The target was a cyanobacterial NfeD-like C-terminal domain-containing protein.

Target sequence: MTNTLATPKRITLFDHPGIAEVVRVISSTERGRVKFKASFWPARFYHPSQSDDCVLPTEQVTVVGIDGITLLVMPIHASAQIA

Starting nanobody, numbered sequentially along the chain: QVKLEESGGGLVQAGGSLRLSCAASGSVSRIAAVGWFRQAPGKEREFVADILSVLSSTYYADSVKGRFTIYRDNYKNTVYLQMNSLKPEDTAVYYCNALLYNTTDEYWGQGTQVTVSS

Predicted structure:
């Protein structure tokens, strides 16, 4: 079973992005897991990519929203591009 | 509470360009993201590109990366999709979509037809 979602469902974007620590790899094809606000959450990229980008355990990600119980995340480098 | 109005579709020959516009009105300060989706006859609606307000981050489907550019004019509350090097497979109805902060509410435009002839 792929972790890639073909269409968004019910997502909520936050006006104040947070930071989470990756505890299981997040890739374009696989949901991972992050530690966020003292709990562990399933996590996927907000923009599911067909590229090979991934974020490894111990790295950080920006939490930009949520879809059900799955956090929507972006690599820290993506948030830094805005400047 | 948010209204979206697409424009800029039409008929163009392969290799040509079009620019789509998505003008937003209403509670525009609450818009968290604007995206473009497209649907060809007999196919599922597919993601094309989006732009987030808080991060100004842009993202593109692989099929359009390098050919399409999404950008925003905050003065006009309008998001544009510049489509270059168009191919017949880009033929579809293009819809803009807006997501609001801190809610699951989303809003769709009426769609604008893009037809690329060979």
């Amino acid at each position: 079973m792929t972790n890639t979602l073909a269409t968004p469902k019910r997502i909520t974007l936050f006006d104040h992005p947070g930071i989470a620590e990756v505890v299981r790899v997040i890739s374009s094809t696989e949901r991972g897991r992050v530690k966020f606000k003292a709990s562990f959450w399933p996590a996927r990229f907000y923009h599911p990519s067909q590229s090979d980008d991934c974020v490894l355990p111990t790295e950080q990600v920006t939490v930009v929203g949520i879809d059900g119980i799955t956090l929507l995340v972006m690599p820290i480098h993506a948030s830094a591009q805005i400047a | 509470q948010v209204k979206l109005e697409e424009s800029g579709g039409g008929l163009v020959q392969a290799g040509g360009s079009l620019r789509l516009s998505c003008a937003a009105s209403g509670s525009v300060s609450r818009i968290a993201a604007v995206g473009w989706f497209r649907q060809a006859p007999g196919k599922e609606r597919e993601f094309v590109a989006d732009i987030l307000s808080v991060l100004s981050s842009t993202y593109y489907a692989d099929s359009v990366k390098g050919r399409f550019t999404i950008y925003r004019d905050n003065y006009k509350n309008t998001v544009y999709l510049q489509m270059n090097s168009l191919k017949p497979e880009d033929t579809a109805v293009y819809y803009c979509n807006a997501l609001l902060y801190n809610t699951t509410d989303e809003y769709w435009g009426q769609g604008t037809q893009v037809t690329v002839s060979s």

All structures and binding outcomes here were computed, and none was checked by experiment.

## Candidate 1: D50G, L55P

In the binder's CDR2, D50 hydrogen-bonded to target Y46 and H47, and L55 rested against target M74. Introducing D50G and L55P decreased predicted affinity. No reliable pose emerged. Glycine could not make those side-chain bonds, and proline may have distorted the loop.

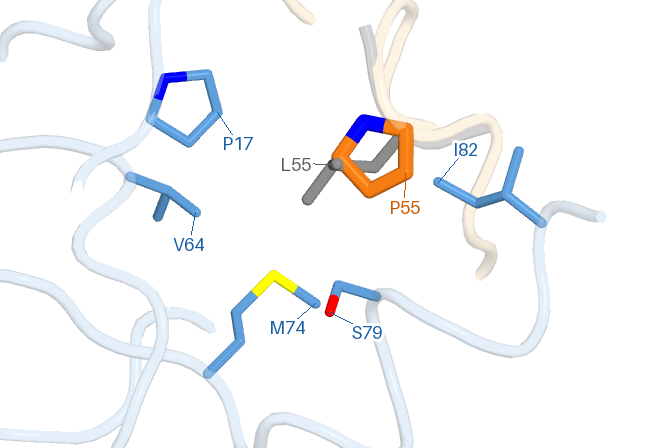
L55P overlaid on the parent's pose near target P17, V64 and M74, with the old side chain gray, the new one orange and target residues blue. Dashes in these pictures mark polar contacts in a single prediction; the text goes by what most predictions agree on, which may be fewer bonds.

## Candidate 2: L52A, S57W, Y59S

These CDR2 residues contacted target Y46, M74 and H47, respectively. Together, the mutations were predicted to be detrimental to binding. The placement became uncertain, perhaps through lost packing at 52 and 59 or crowding at 57.

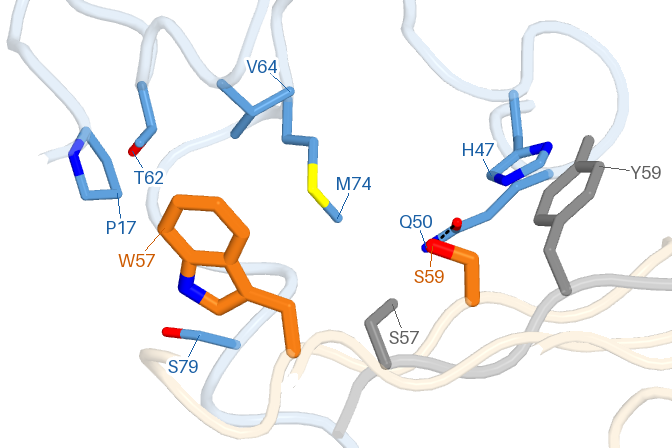
S57W and Y59S near target H47, Q50 and M74.

## Candidate 3: L52M

Binder L52 leaned on target Y46. Compared with the parent, L52M produced roughly equivalent predicted binding. The pose shifted and methionine also reached target V64, but this similar hydrophobic side chain was not carried forward.

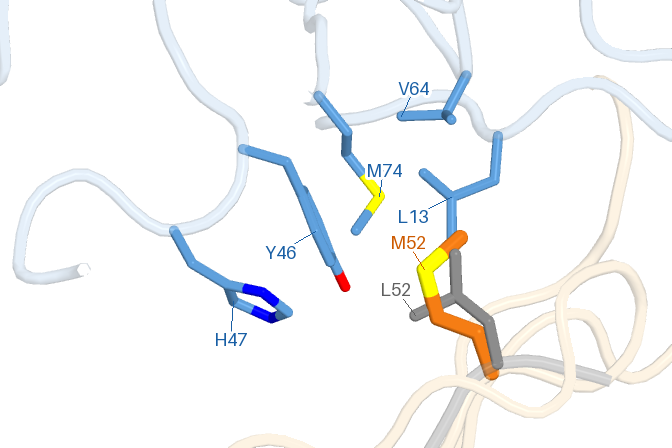
L52M beside target Y46 and V64.

## Candidate 4: V54S, S56G

In CDR2, V54 touched target P17, while S56 grazed target I82. For V54S with S56G, predicted binding was lower. The binder had no dependable pose, possibly because it lost a nonpolar contact or its loop became more flexible.

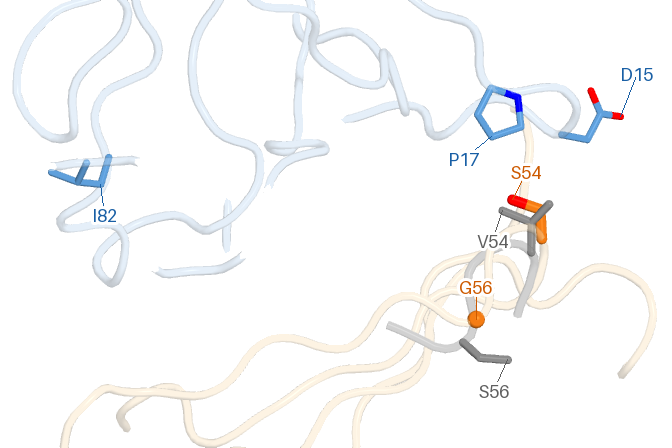
V54S and S56G near target P17 and I82.

## Candidate 5: A33Y

A33 in CDR1 only brushed target L13 and Y46. Put simply, A33Y made the binder stick less tightly in the prediction. No convincing pose was found, leaving the cause unclear.

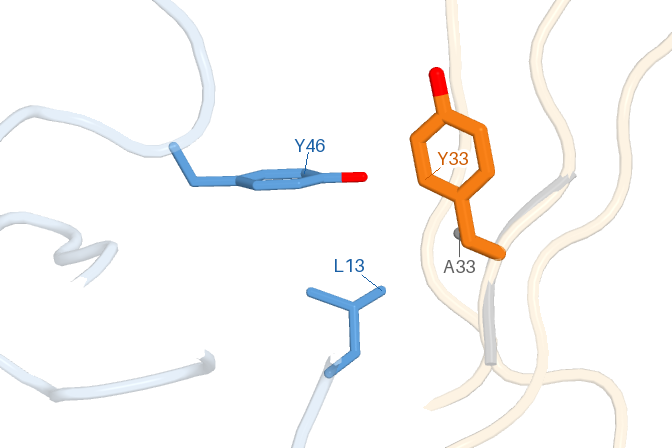
A33Y overlaid on the parent's pose beside target L13 and Y46.

## Candidate 6: L99R

L99 in CDR3 lay against target I11 and L13. Introducing L99R increased predicted affinity, making this the new parent. In a shifted pose, arginine contacted I11. Its long aliphatic stem could plausibly pack like leucine, but the contacts did not explain the gain.

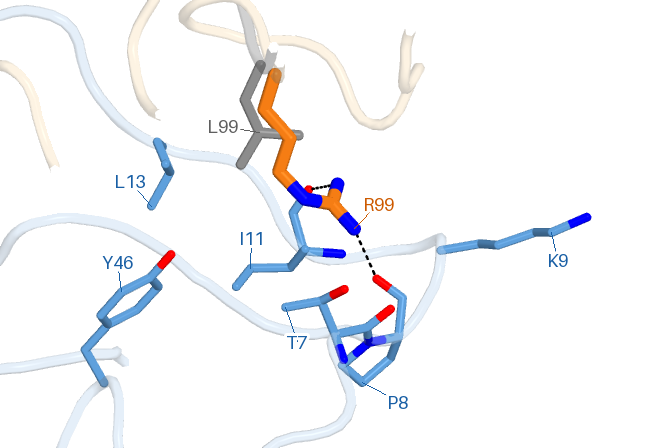
L99R near target I11, L13 and Y46.

## Candidate 7: A33F, L52Y

Binder A33 still made only marginal contact with target L13 and Y46, and L52 touched Y46. Applied together, A33F and L52Y were predicted to be beneficial, and both were kept.

The pose moved, and binder D50 lost its hydrogen bond to target Y46. However, F33 now packed against target L13, Y46, V64 and M74, while Y52 covered P17, V64 and M74. The rings probably buried this hydrophobic surface more fully. The earlier A33Y setback could have reflected its hydroxyl or the absence of Y52, so neither mutation could take sole credit.

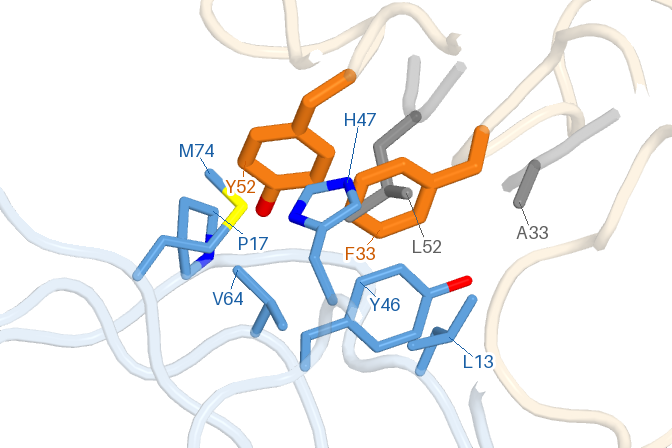
A33F and L52Y among target L13, P17, Y46, V64 and M74.

## Candidate 8: R99L

In this parent, R99 contacted target I11 and L13. By comparison, the reversion R99L produced much looser predicted binding. Leucine touched only L13, and the pose shifted. Binder L55 gained target T62, but F33 lost target V64 and T104 lost target R10. Arginine, now favored in two backgrounds, may have helped position the whole binder.

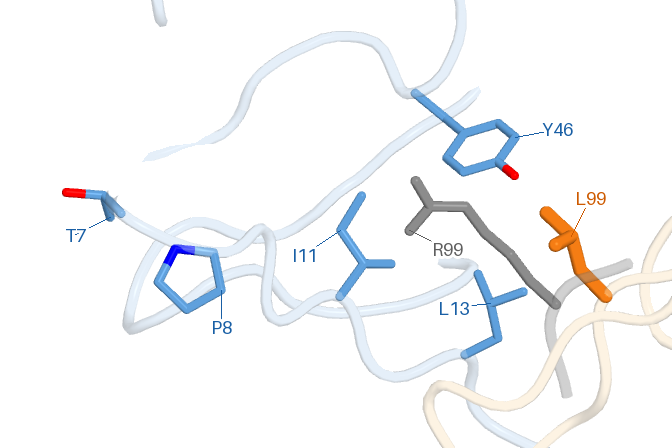
R99L near target I11, L13 and Y46.

## Candidate 9: Y101H, N102V

In CDR3, Y101 sat against target F14 and D15. N102 hydrogen-bonded to target D15 and made a backbone-to-backbone bond with L13. For this pair, predicted binding was about steady, and the parent stayed.

H101 touched target D15 and hydrogen-bonded to the F14 backbone. V102 kept only the L13 backbone bond, suggesting that the asparagine side chain was dispensable.

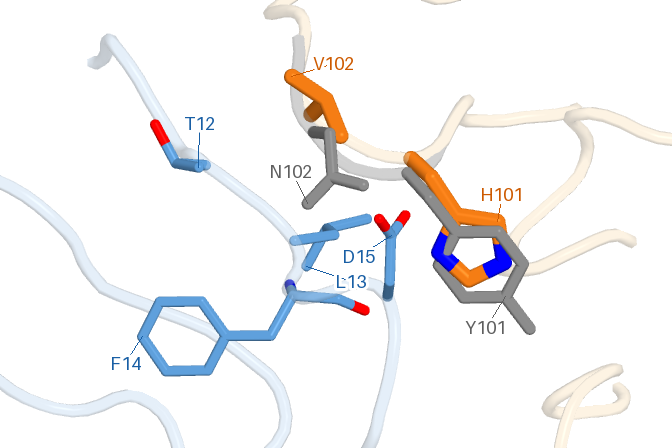
Y101H and N102V along target L13, F14 and D15.

## Candidate 10: D50N, N102T

Binder D50 packed against and hydrogen-bonded to target H47, while N102 bonded to target L13 and D15. These mutations made the modelled binder stick far less tightly, with no trustworthy pose. Since similarly shaped valine had been tolerated at 102, losing the charge beside H47 seemed the likelier cause, though it was not isolated.

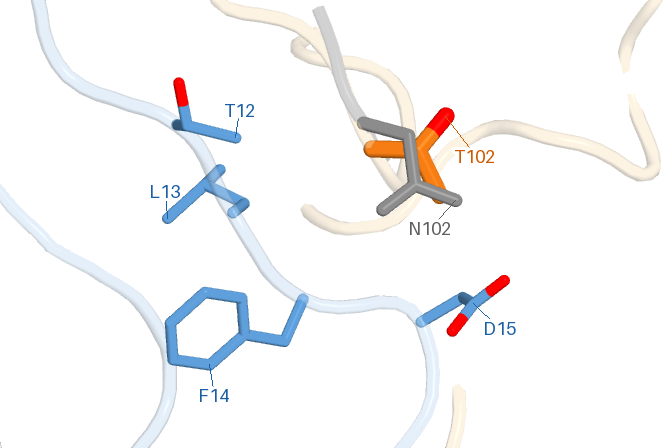
N102T overlaid on the parent's pose near target L13 and D15.

## Candidate 11: F33L, Y59T, Y101K

Binder F33 covered target L13, Y46, V64 and M74. Y59 touched target H47 and hydrogen-bonded to Q50 and the P48 backbone, and Y101 contacted target F14 and D15. Introducing all three mutations sharply decreased predicted affinity. The pose was unresolved, probably because three well-connected rings disappeared at once.

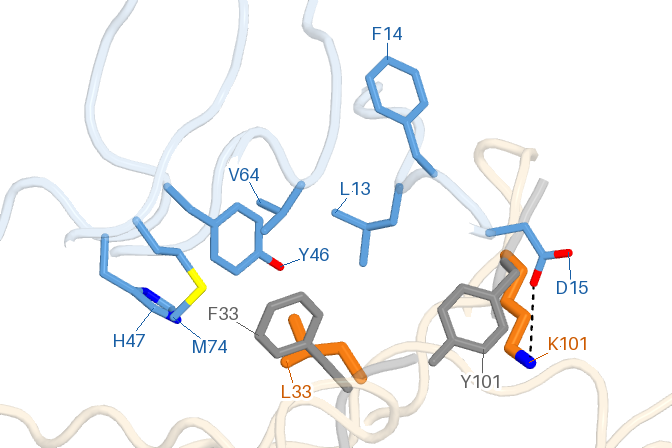
F33L and Y101K near target L13, F14, D15 and Y46.

## Candidate 12: S56N, Y101L, N102G

Binder S56 had no consistent target contact, Y101 touched target F14 and D15, and N102 bonded to L13 and D15. The combination was predicted to be beneficial and became the parent.

N56 made no lasting contact either, L101 touched only target D15, and G102 preserved the L13 backbone bond. Elsewhere, binder R30 gained a salt bridge to target D15, and L55 met target P17. Smaller CDR3 side chains may have opened access to D15.

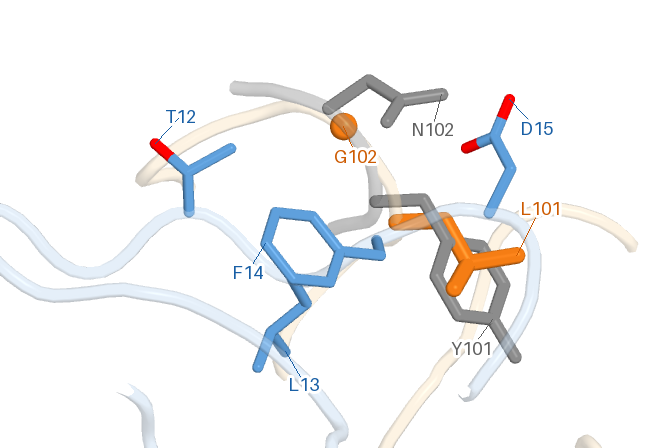
Y101L and N102G along target L13, F14 and D15.

## Candidate 13: S53L, L101Y

S53 in CDR2 lacked a stable target contact, and L101 touched target D15. Relative to the parent, S53L with L101Y produced tighter predicted binding, and both were carried forward.

L53 also lacked steady contacts, while Y101 recovered target F14. Binder T103 gained packing with target R10 and a hydrogen bond to T12. Binder A32 lost target L13, but binder D62 no longer sat close to the like-charged target D52. Restored aromatic packing and reduced repulsion could both have helped.

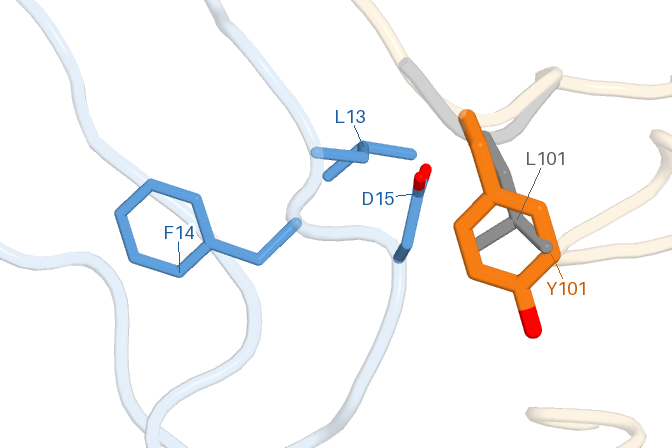
L101Y beside target F14 and D15.

## Candidate 14: F33S, G102F, T103S

Binder F33 occupied the hydrophobic patch, G102 bonded to the target L13 backbone, and T103 engaged target R10 and T12. For this trio, predicted binding was far lower. No credible pose remained. Serine probably left the patch uncovered, and phenylalanine may have crowded CDR3.

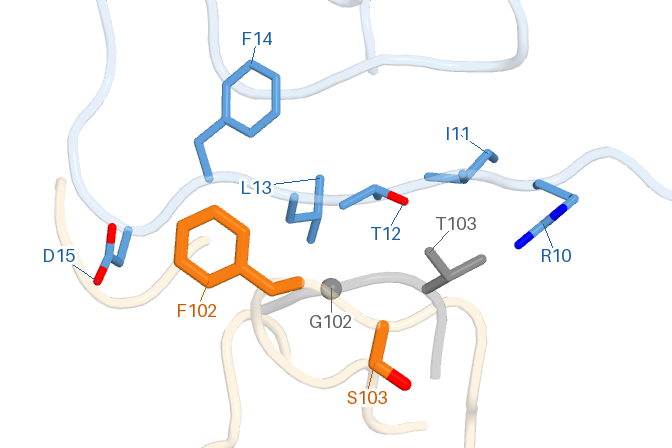
G102F and T103S along target R10, T12 and L13.

## Candidate 15: F33G, N56G

Binder F33 contacted target L13, Y46, V64 and M74, whereas N56 had no persistent partner. In the prediction, F33G with N56G made the binder stick much less tightly. It could not be placed reliably. Losing the ring was the likelier cause, although glycine at 56 had also appeared in the weaker candidate 4.

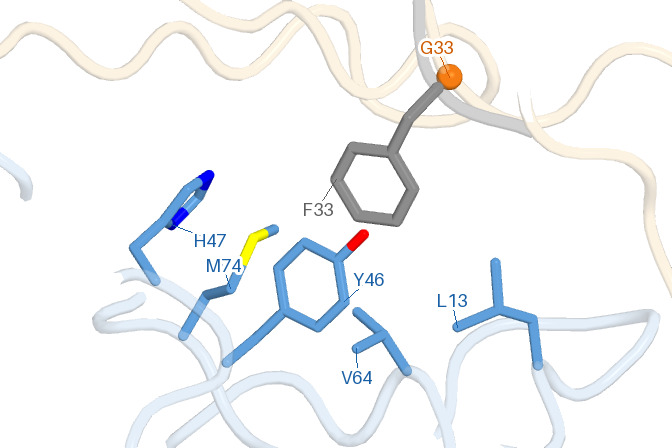
F33G overlaid on the parent's pose among target L13, Y46, V64 and M74.

## Candidate 16: Y52W, L55F, Y101H

Binder Y52 covered target P17, V64 and M74, L55 touched P17, and Y101 contacted F14 and D15. Introducing these mutations greatly decreased predicted affinity.

W52 added target T62, F55 retained P17, and H101 lost F14. Binder T104 gained target R10, but F33 lost target V64, V54 lost P17, and R99 lost a hydrogen bond to Y46. The bulkier CDR2 rings may have displaced their neighbors.

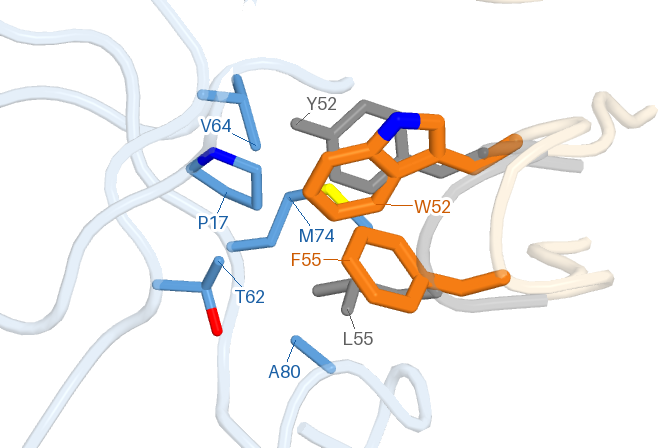
Y52W and L55F near target P17, T62, V64 and M74.

## What the predictions favored

Candidate 13 was the best overall, with a confidently modelled interface and far better predicted binding than the start. It carried A33F, L52Y, S53L, S56N, L99R and N102G.

Final sequence: QVKLEESGGGLVQAGGSLRLSCAASGSVSRIAFVGWFRQAPGKEREFVADIYLVLNSTYYADSVKGRFTIYRDNYKNTVYLQMNSLKPEDTAVYYCNARLYGTTDEYWGQGTQVTVSS

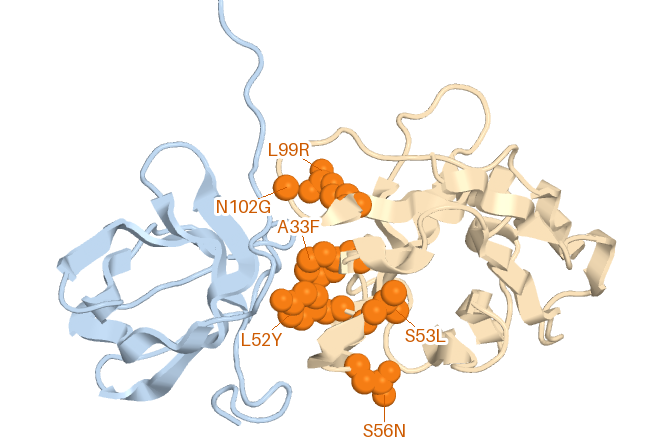
The final complex, with the target pale blue, the binder pale orange and side chains differing from the start as orange spheres.

The predictions favored aromatic coverage of target L13, P17, Y46, V64 and M74 by binder F33 and Y52, with nonpolar V54 and L55 against P17. Around target H47, they favored acidic D50 and Y59, whose hydroxyl could bond to target Q50 and D53.

Along target R10 to D15, the preferred binder had R99 against I11 and bonded to Y46, Y101 on F14 and D15, and T103 bonded to T12. Position 102 supplied a backbone bond to target L13 without needing a side chain, and binder R30 paired with target D15.

The clearest thing to avoid was reverting R99 to leucine. Shrinking F33, removing the charge at D50 and enlarging positions 52 and 55 together were also disfavored, though each was tried only alongside other mutations.